# Mutating a minibinder against an HD domain-containing protein

The target is an HD domain-containing protein from Caudoviricetes.

Target sequence: MDALHKMIILATNAHSGQKDKAGKPYILHPLWVMNMLSKTHSDMDLLCIAVGHDLLEDTDVTVDILKAEGFSGRVIDAILTLTKVEGESYSEYKKKVLSSKDAMRVKFYDITHNMDLKRLKDVTESDYVRHKRYKAFRDQIRSELSDDRLIASP

Starting binder sequence: GLSPAEERLKEKTELKIQDAMQKVADGMAAAEFRVMMGSKSGSEEAKKTVRDNQALYSRLEAIYNKLQALLNAVKAL

Structure prediction before any mutation:
């Protein structure tokens, strides 16, 4: 069984019963992120990172479980980078994500999905503040990744 | 150049300033929301908060930029 199939099975089982703020099955979020990346990248490790990016943060899955399943060091390291560590400030978290192209590529679509206010019934003050935070971070990621496209392309 | 200890202090200082700037930006966004959703009188207090936070953010940014310039000058010998 290839790594991507293994990750989809693992993530589907680990997120079982979890719901997002709109009451939808949580697994739809990492699958959406994977699908968006698959449109521009054929890199199987990157797609594994997308599917698994919330496993360490939101489930009982551990690094040891990921190693036992045979995922590469690249996949595991990117998921760790995307996982907030207890006591880590927001700026510390952003700095580590911005240091990894794999993490930035996944985080871009993670943010895009989460900041879609149309998914929420009643937007609160905290939702608006989070939306503004997300927009700023996504713009920063876009700037870091866009140095190789369109206006500044070789 | 900067020693390893000086590089760690620089990084910690920069991250603290950025976290302070983020807190100011969050407060500004919260006040913007209250302007959009509030009554006329509550809206005026929120507008003042937005202006005050904009000024504070600009001052923090200026400190950050001066720190970067100073440390870069030291690093360049």
């Amino acid at each position: 069984m290839d790594a991507l199939h293994k990750m989809i099975i693992l993530a589907t089982n680990a997120h079982s019963g979890q719901k997002d703020k709109a009451g939808k099955p949580y697994i739809l979020h990492p699958l959406w992120v994977m699908n968006m990346l698959s449109k521009t990248h054929s890199d199987m490790d990157l797609l594994c990172i997308a599917v698994g990016h919330d496993l360490l943060e939101d489930t009982d899955v551990t690094v040891d479980i990921l190693k036992a399943e045979g995922f590469s060091g690249r996949v595991i390291d990117a998921i760790l980078t995307l996982t907030k560590v207890e006591g880590e400030s927001y700026s510390e978290y952003k700095k580590k994500v911005l240091s990894s192209k794999d993490a930035m590529r996944v985080k871009f679509y993670d943010i895009t999905h989460n900041m879609d206010l149309k998914r929420l019934k009643d937007v609160t003050e905290s939702d608006y503040v989070r939306h503004k935070r997300y927009k700023a971070f996504r713009d920063q990621i876009r700037s870091e990744l866009s140095d190789d496209r369109l206006i500044a392309s070789p | 150049g900067l020693s390893p200890a000086e590089e760690r202090l620089k990084e910690k200082t920069e991250l603290k300033i950025q976290d302070a700037m983020q807190k100011v930006a969050d407060g500004m966004a919260a006040a913007e929301f209250r302007v959009m959703m509030g009554s006329k009188s509550g809206s005026e207090e929120a507008k003042k908060t937005v202006r005050d936070n904009q000024a504070l953010y600009s001052r923090l940014e200026a400190i950050y930029n001066k720190l970067q310039a100073l440390l870069n000058a030291v690093k360049a010998l």

All structures and binding effects here are computed predictions, and experiments might show otherwise.

## Contacts with target Glu125, Tyr128 and Lys95

In round 1, the binder mutations Ala30Asn and Met36Phe are together strongly disfavored by the calculation. Both lie in the binder's first helix. Asn30 rests against target Glu125 as alanine does and adds a hydrogen bond, but Phe36 gives up methionine's contact with target Tyr128. That loss may outweigh the new bond, although the two effects cannot be separated.

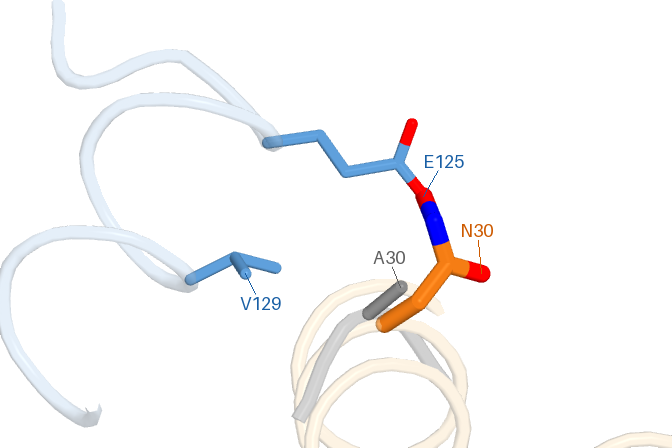
Ala30Asn beside target Glu125 and Val129, with the old side chain gray, the new one orange and target residues blue. Here and below, any dashes link polar atoms that lie close in one sampled model; some don't hold up in repeat predictions, and the text doesn't count them.

Round 2 applies Glu11Val and Val24Ala to the starting design, and the variant is predicted to bind more tightly. Glu11 forms a salt bridge with target Lys95, which Val11 only grazes, and neither residue at position 24 has a lasting contact with the target. Binder Glu32 also loses its hydrogen bond to target Tyr128. The contacts do not explain the gain, and neither mutation can be credited alone. Both are carried forward in the best design so far.

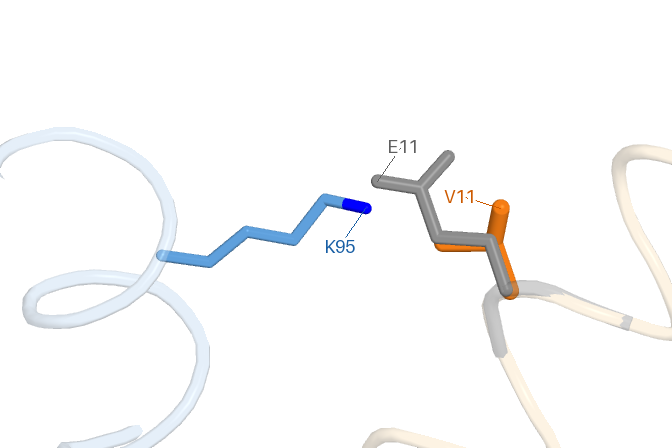
Glu11Val beside target Lys95.

Round 3 combines Ala30Ser with Arg34Lys, a pair predicted to be deleterious. Ser30 adds a hydrogen bond to target Glu125, but the shorter Lys34 hardly reaches that residue, so arginine's salt bridge disappears. Binder Asp19 also loses its hydrogen bond to the backbone of target Ser91. A bond from a neutral hydroxyl may be poor compensation for a charge pair.

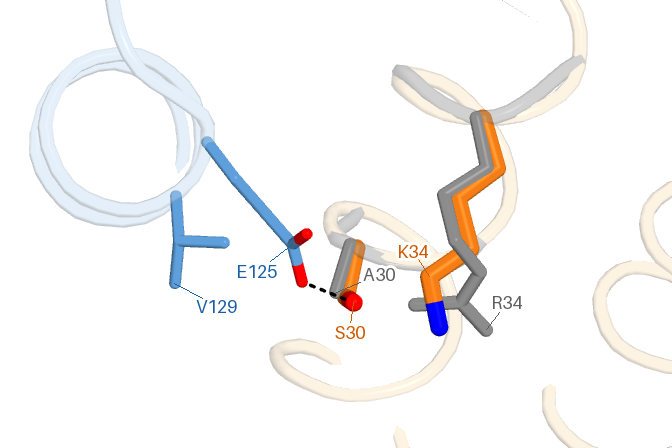
Ala30Ser and Arg34Lys near target Glu125 and Val129.

With Arg34Phe alone, in round 4, the binder is predicted to bind more weakly. Phenylalanine cannot form a salt bridge with target Glu125. The binder docks differently, with Phe34 against target Ile8, Leu31 and Met34, which suggests that swapping this charge for a hydrophobic ring draws the helix toward another surface.

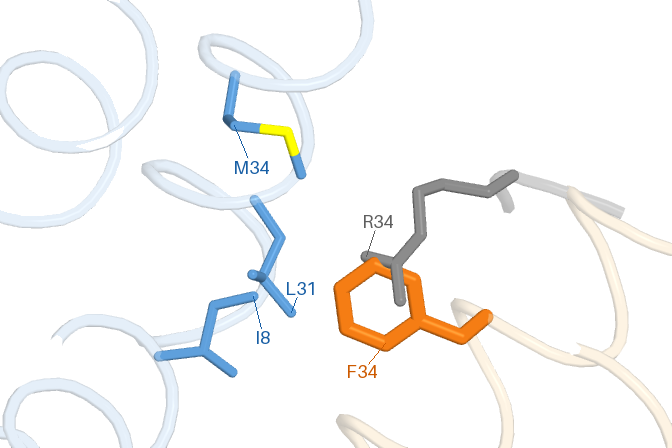
Arg34Phe with target Ile8, Leu31 and Met34, the old binder superimposed on the new arrangement.

## The target surface from Ser89 to Lys95

Round 5 tests Gln22Met, which is predicted to be highly damaging. Gln22 lies against target Tyr90 and Arg133 and hydrogen-bonds to target Lys94, whereas the variant cannot be placed reliably on the target. Methionine is similar in size but lacks the amide, so polarity probably matters here.

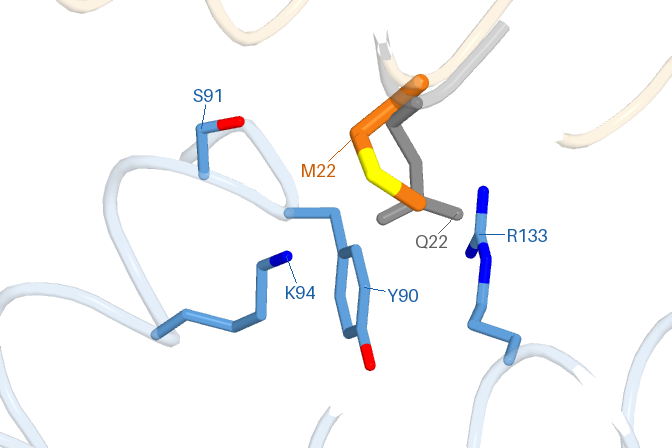
Gln22Met overlaid on the earlier complex, with target Tyr90, Ser91, Lys94 and Arg133.

Leu15Asp and Phe33Leu, in round 6, give a design predicted to bind far more weakly. Leu15 normally nestles among target Ser91, Glu92 and Lys95, while Phe33 covers target Val123, Thr124, Glu125 and Tyr128. No dependable complex emerges for the variant. Aspartate would bring negative charge near Glu92, and leucine offers less surface than a ring, so either could be responsible.

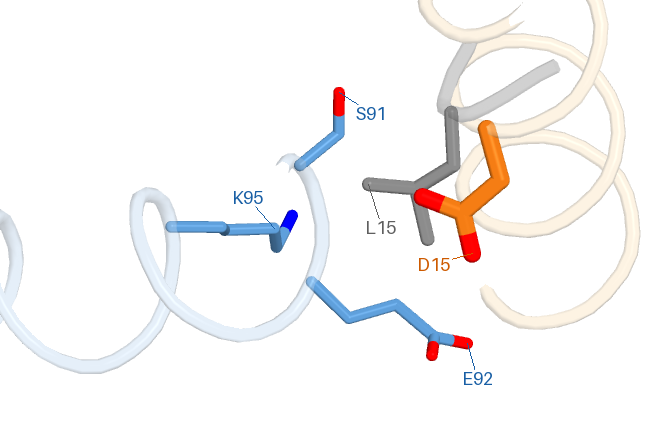
Leu15Asp overlaid on the earlier complex, with target Ser91, Glu92 and Lys95.

Round 7 pairs Asp19Glu with Glu32Arg, and the calculation strongly disfavors the result. Asp19 hydrogen-bonds to target Ser89 and Ser91, and Glu32 forms a salt bridge with target Lys132. The variant's position on the target is uncertain. A longer acid could misalign the serine bonds, and arginine could repel the lysine, but this round isolates neither effect.

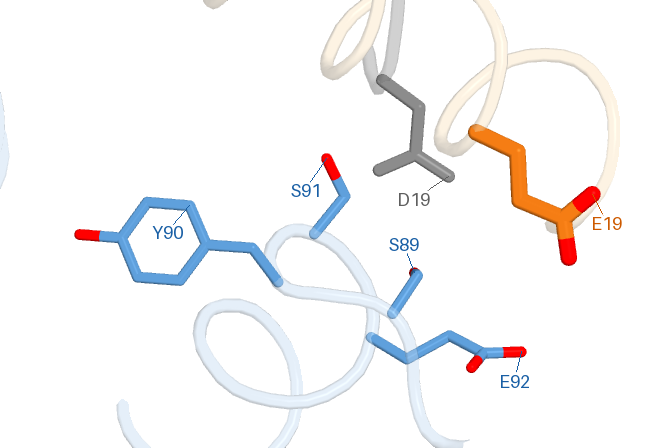
Asp19Glu overlaid on the earlier complex, with target Ser89, Tyr90, Ser91 and Glu92.

## The target surface from Val123 to Arg133

In round 8, Ala29Leu is predicted to be roughly neutral. Ala29 fits against target Tyr128, Val129 and Lys132, and leucine keeps only the Lys132 contact. Binder Glu32 trades its salt bridge for a hydrogen bond to target Tyr128, and Phe33 leaves target Val123, while Val11 and Asp19 settle against target Lys95 and Ser91, respectively. Gains and losses appear to cancel, and alanine is retained.

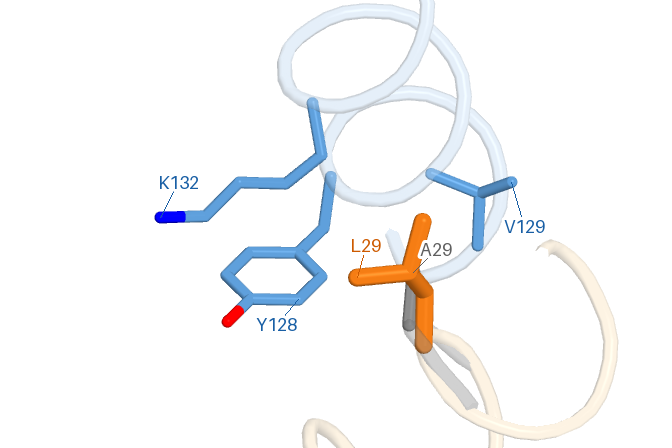
Ala29Leu facing target Tyr128, Val129 and Lys132.

Ala30Thr, the mutation of round 9, is predicted to be deleterious. Threonine touches target Glu125 just as alanine does. Elsewhere, binder Glu32 regains its hydrogen bond to target Tyr128, while Asp19 loses its bond to the backbone of target Ser91. Threonine's branched side chain suits helices less well and may subtly shift this one.

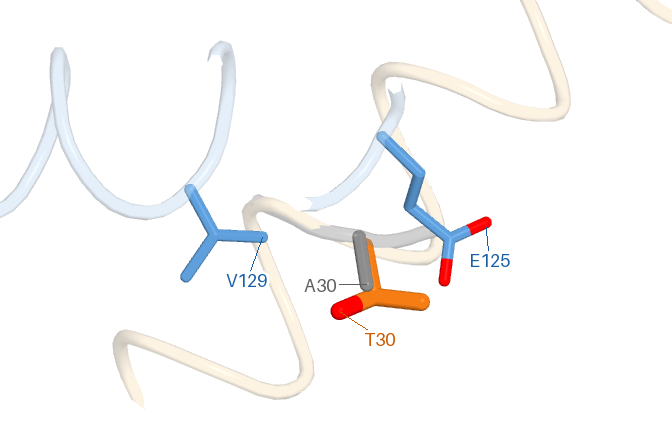
Ala30Thr next to target Glu125 and Val129.

Round 10 introduces Ala29Asp, and the binder is predicted to bind much more weakly. The calculation finds no convincing bound arrangement. Since the larger leucine is tolerated, size is an unlikely cause. More plausibly, it is costly to bury a carboxylate where alanine's methyl group meets target Tyr128 and Val129.

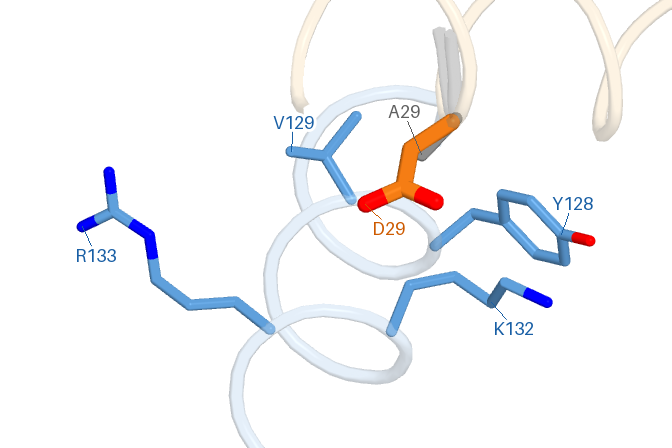
Ala29Asp overlaid on the earlier complex, with target Tyr128, Val129, Lys132 and Arg133.

Round 11 takes Phe33Leu on its own, and it is predicted to be severely damaging. The binder again lacks a reliable placement, perhaps because leucine cannot span target Val123, Thr124, Glu125 and Tyr128 as the ring does. This mutation could account for round 6 by itself, leaving the effect of Leu15Asp unknown.

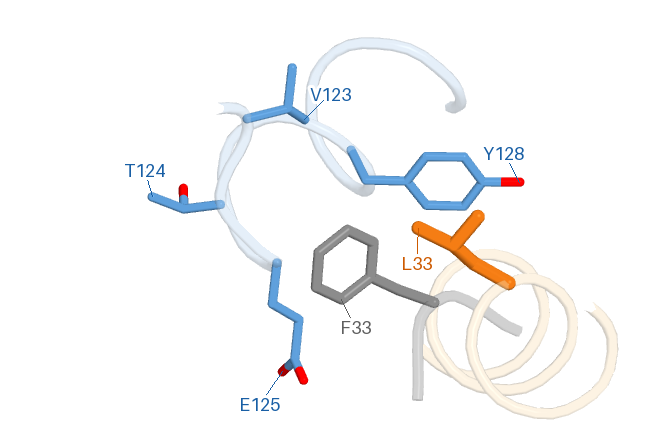
Phe33Leu overlaid on the earlier complex, with target Val123, Thr124, Glu125 and Tyr128.

In round 12, Ala30Pro is heavily disfavored by the calculation. Alanine sits against target Glu125, but the proline variant yields no trustworthy complex. Proline lacks the backbone amide hydrogen that helices depend on, so it probably distorts the helix carrying the whole interface.

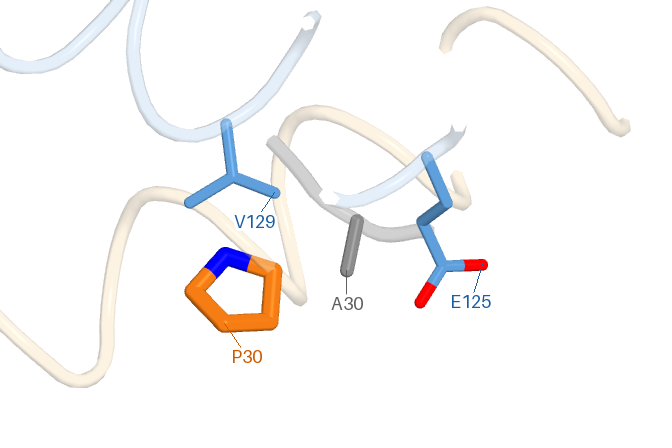
Ala30Pro overlaid on the earlier complex, with target Glu125 and Val129.

Round 13 brings Met36Ile, which is predicted to be beneficial. Isoleucine keeps methionine's contact with target Tyr128, and binder Glu32 now leans on that tyrosine and hydrogen-bonds to it while holding its salt bridge. The less flexible isoleucine may help this cluster fit together. The hydrogen bond alone is an unlikely explanation, since it also returns in rounds 3 and 9. Met36Ile joins Glu11Val and Val24Ala in the best design so far.

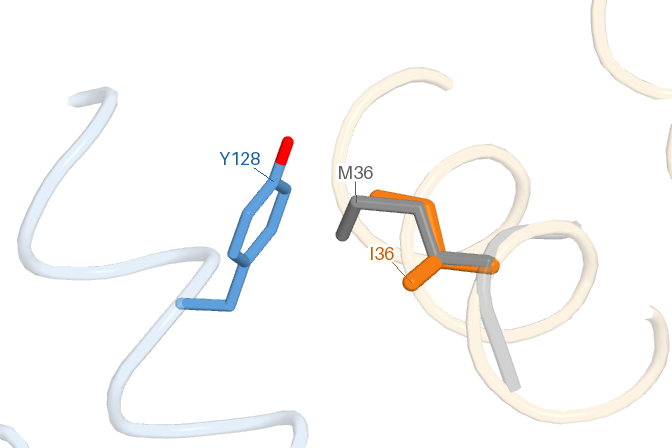
Met36Ile beside target Tyr128.

Glu32Gly follows in round 14 and is predicted to be strongly deleterious. Glycine removes the side chain that engages both Tyr128 and Lys132 of the target, and no clear docking geometry remains. Its flexibility may also loosen the helix.

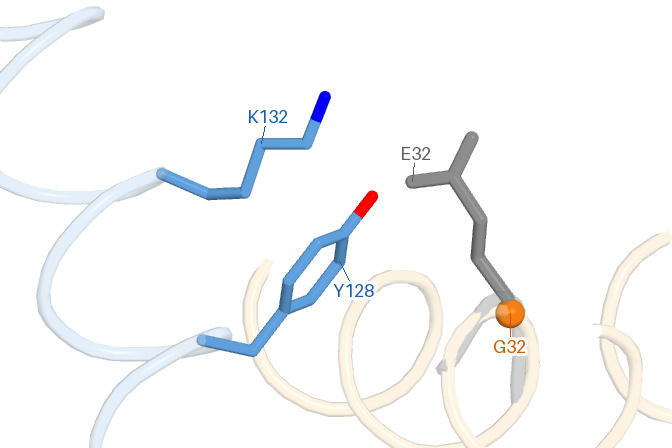
Glu32Gly overlaid on the earlier complex, with target Tyr128 and Lys132.

With Asp26Glu and Ala30Ile, the round 15 design is predicted to bind far more weakly. Glu26 preserves aspartate's contact with target Val129 and its salt bridge to target Arg133. Ile30 touches target Val129 as well as Glu125, but binder Ile36 loses target Tyr128. Extra bulk from either mutation may lift that part of the helix away.

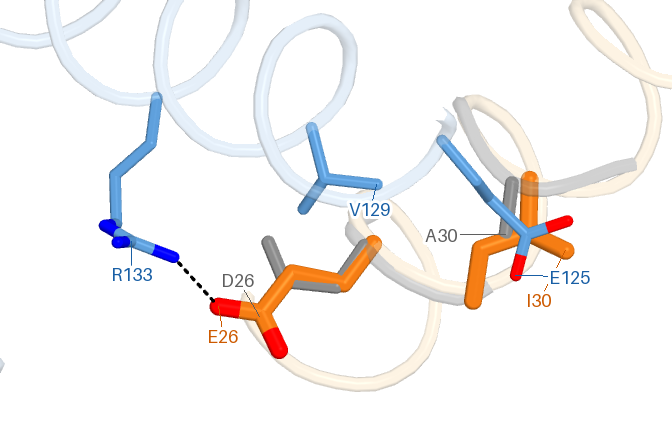
Asp26Glu and Ala30Ile with target Glu125, Val129 and Arg133.

Round 16 combines Ala29Pro and Ala30Thr, which together are predicted to be very damaging. Both alanines normally lie against the target helix, and without them the binder has no well-defined placement. Threonine is already disfavored alone, and proline probably adds a backbone distortion.

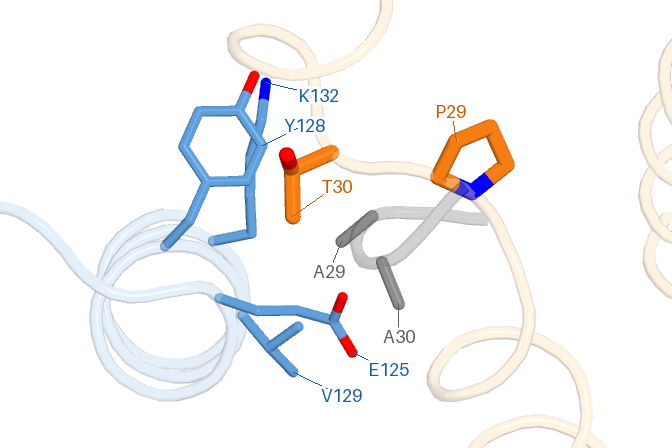
Ala29Pro and Ala30Thr overlaid on the earlier complex, with target Glu125, Tyr128, Val129 and Lys132.

## The whole interface

The best design overall comes from round 13 and carries Glu11Val, Val24Ala and Met36Ile. It is predicted to bind much more tightly than the starting design, and its interface is modelled with confidence.

Final binder sequence: GLSPAEERLKVKTELKIQDAMQKAADGMAAAEFRVIMGSKSGSEEAKKTVRDNQALYSRLEAIYNKLQALLNAVKAL

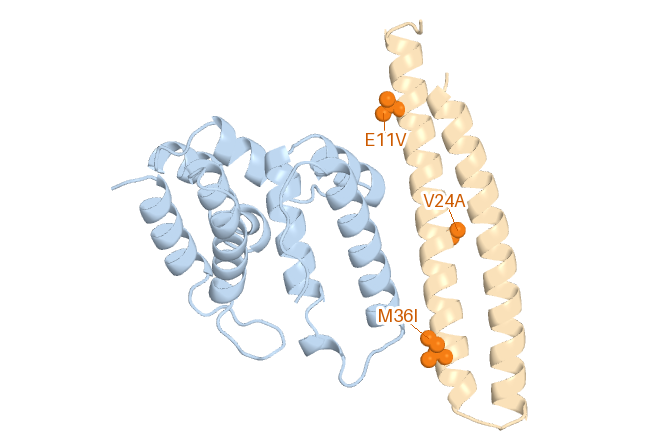
The final complex, with the target pale blue, the binder pale orange and the side chains changed by Glu11Val, Val24Ala and Met36Ile as orange spheres.

The predictions favor an unbroken binder helix that reaches both target surfaces. Toward one end, hydrophobic Leu15 lies across target Ser91, Glu92 and Lys95, the short acid Asp19 bonds to target Ser89 and Ser91, and the amide of Gln22 meets target Lys94. Further along, binder Asp26, Glu32 and Arg34 complement the charges of target Arg133, Lys132 and Glu125, respectively. The preferences at positions 15, 19 and 26 are less certain, because these change only alongside other mutations.

Around target Tyr128, the calculation favors an aromatic ring at binder position 33 and isoleucine at 36. Alanine fares best at 30, while 29 accepts nonpolar alanine or leucine. Val11 and Ala24 are favored as a pair despite having little or no target contact. The predictions argue against proline in this stretch of helix, glycine at 32, aspartate at 29, added bulk at 30, and removal of the amide at 22, the ring at 33 or the arginine at 34.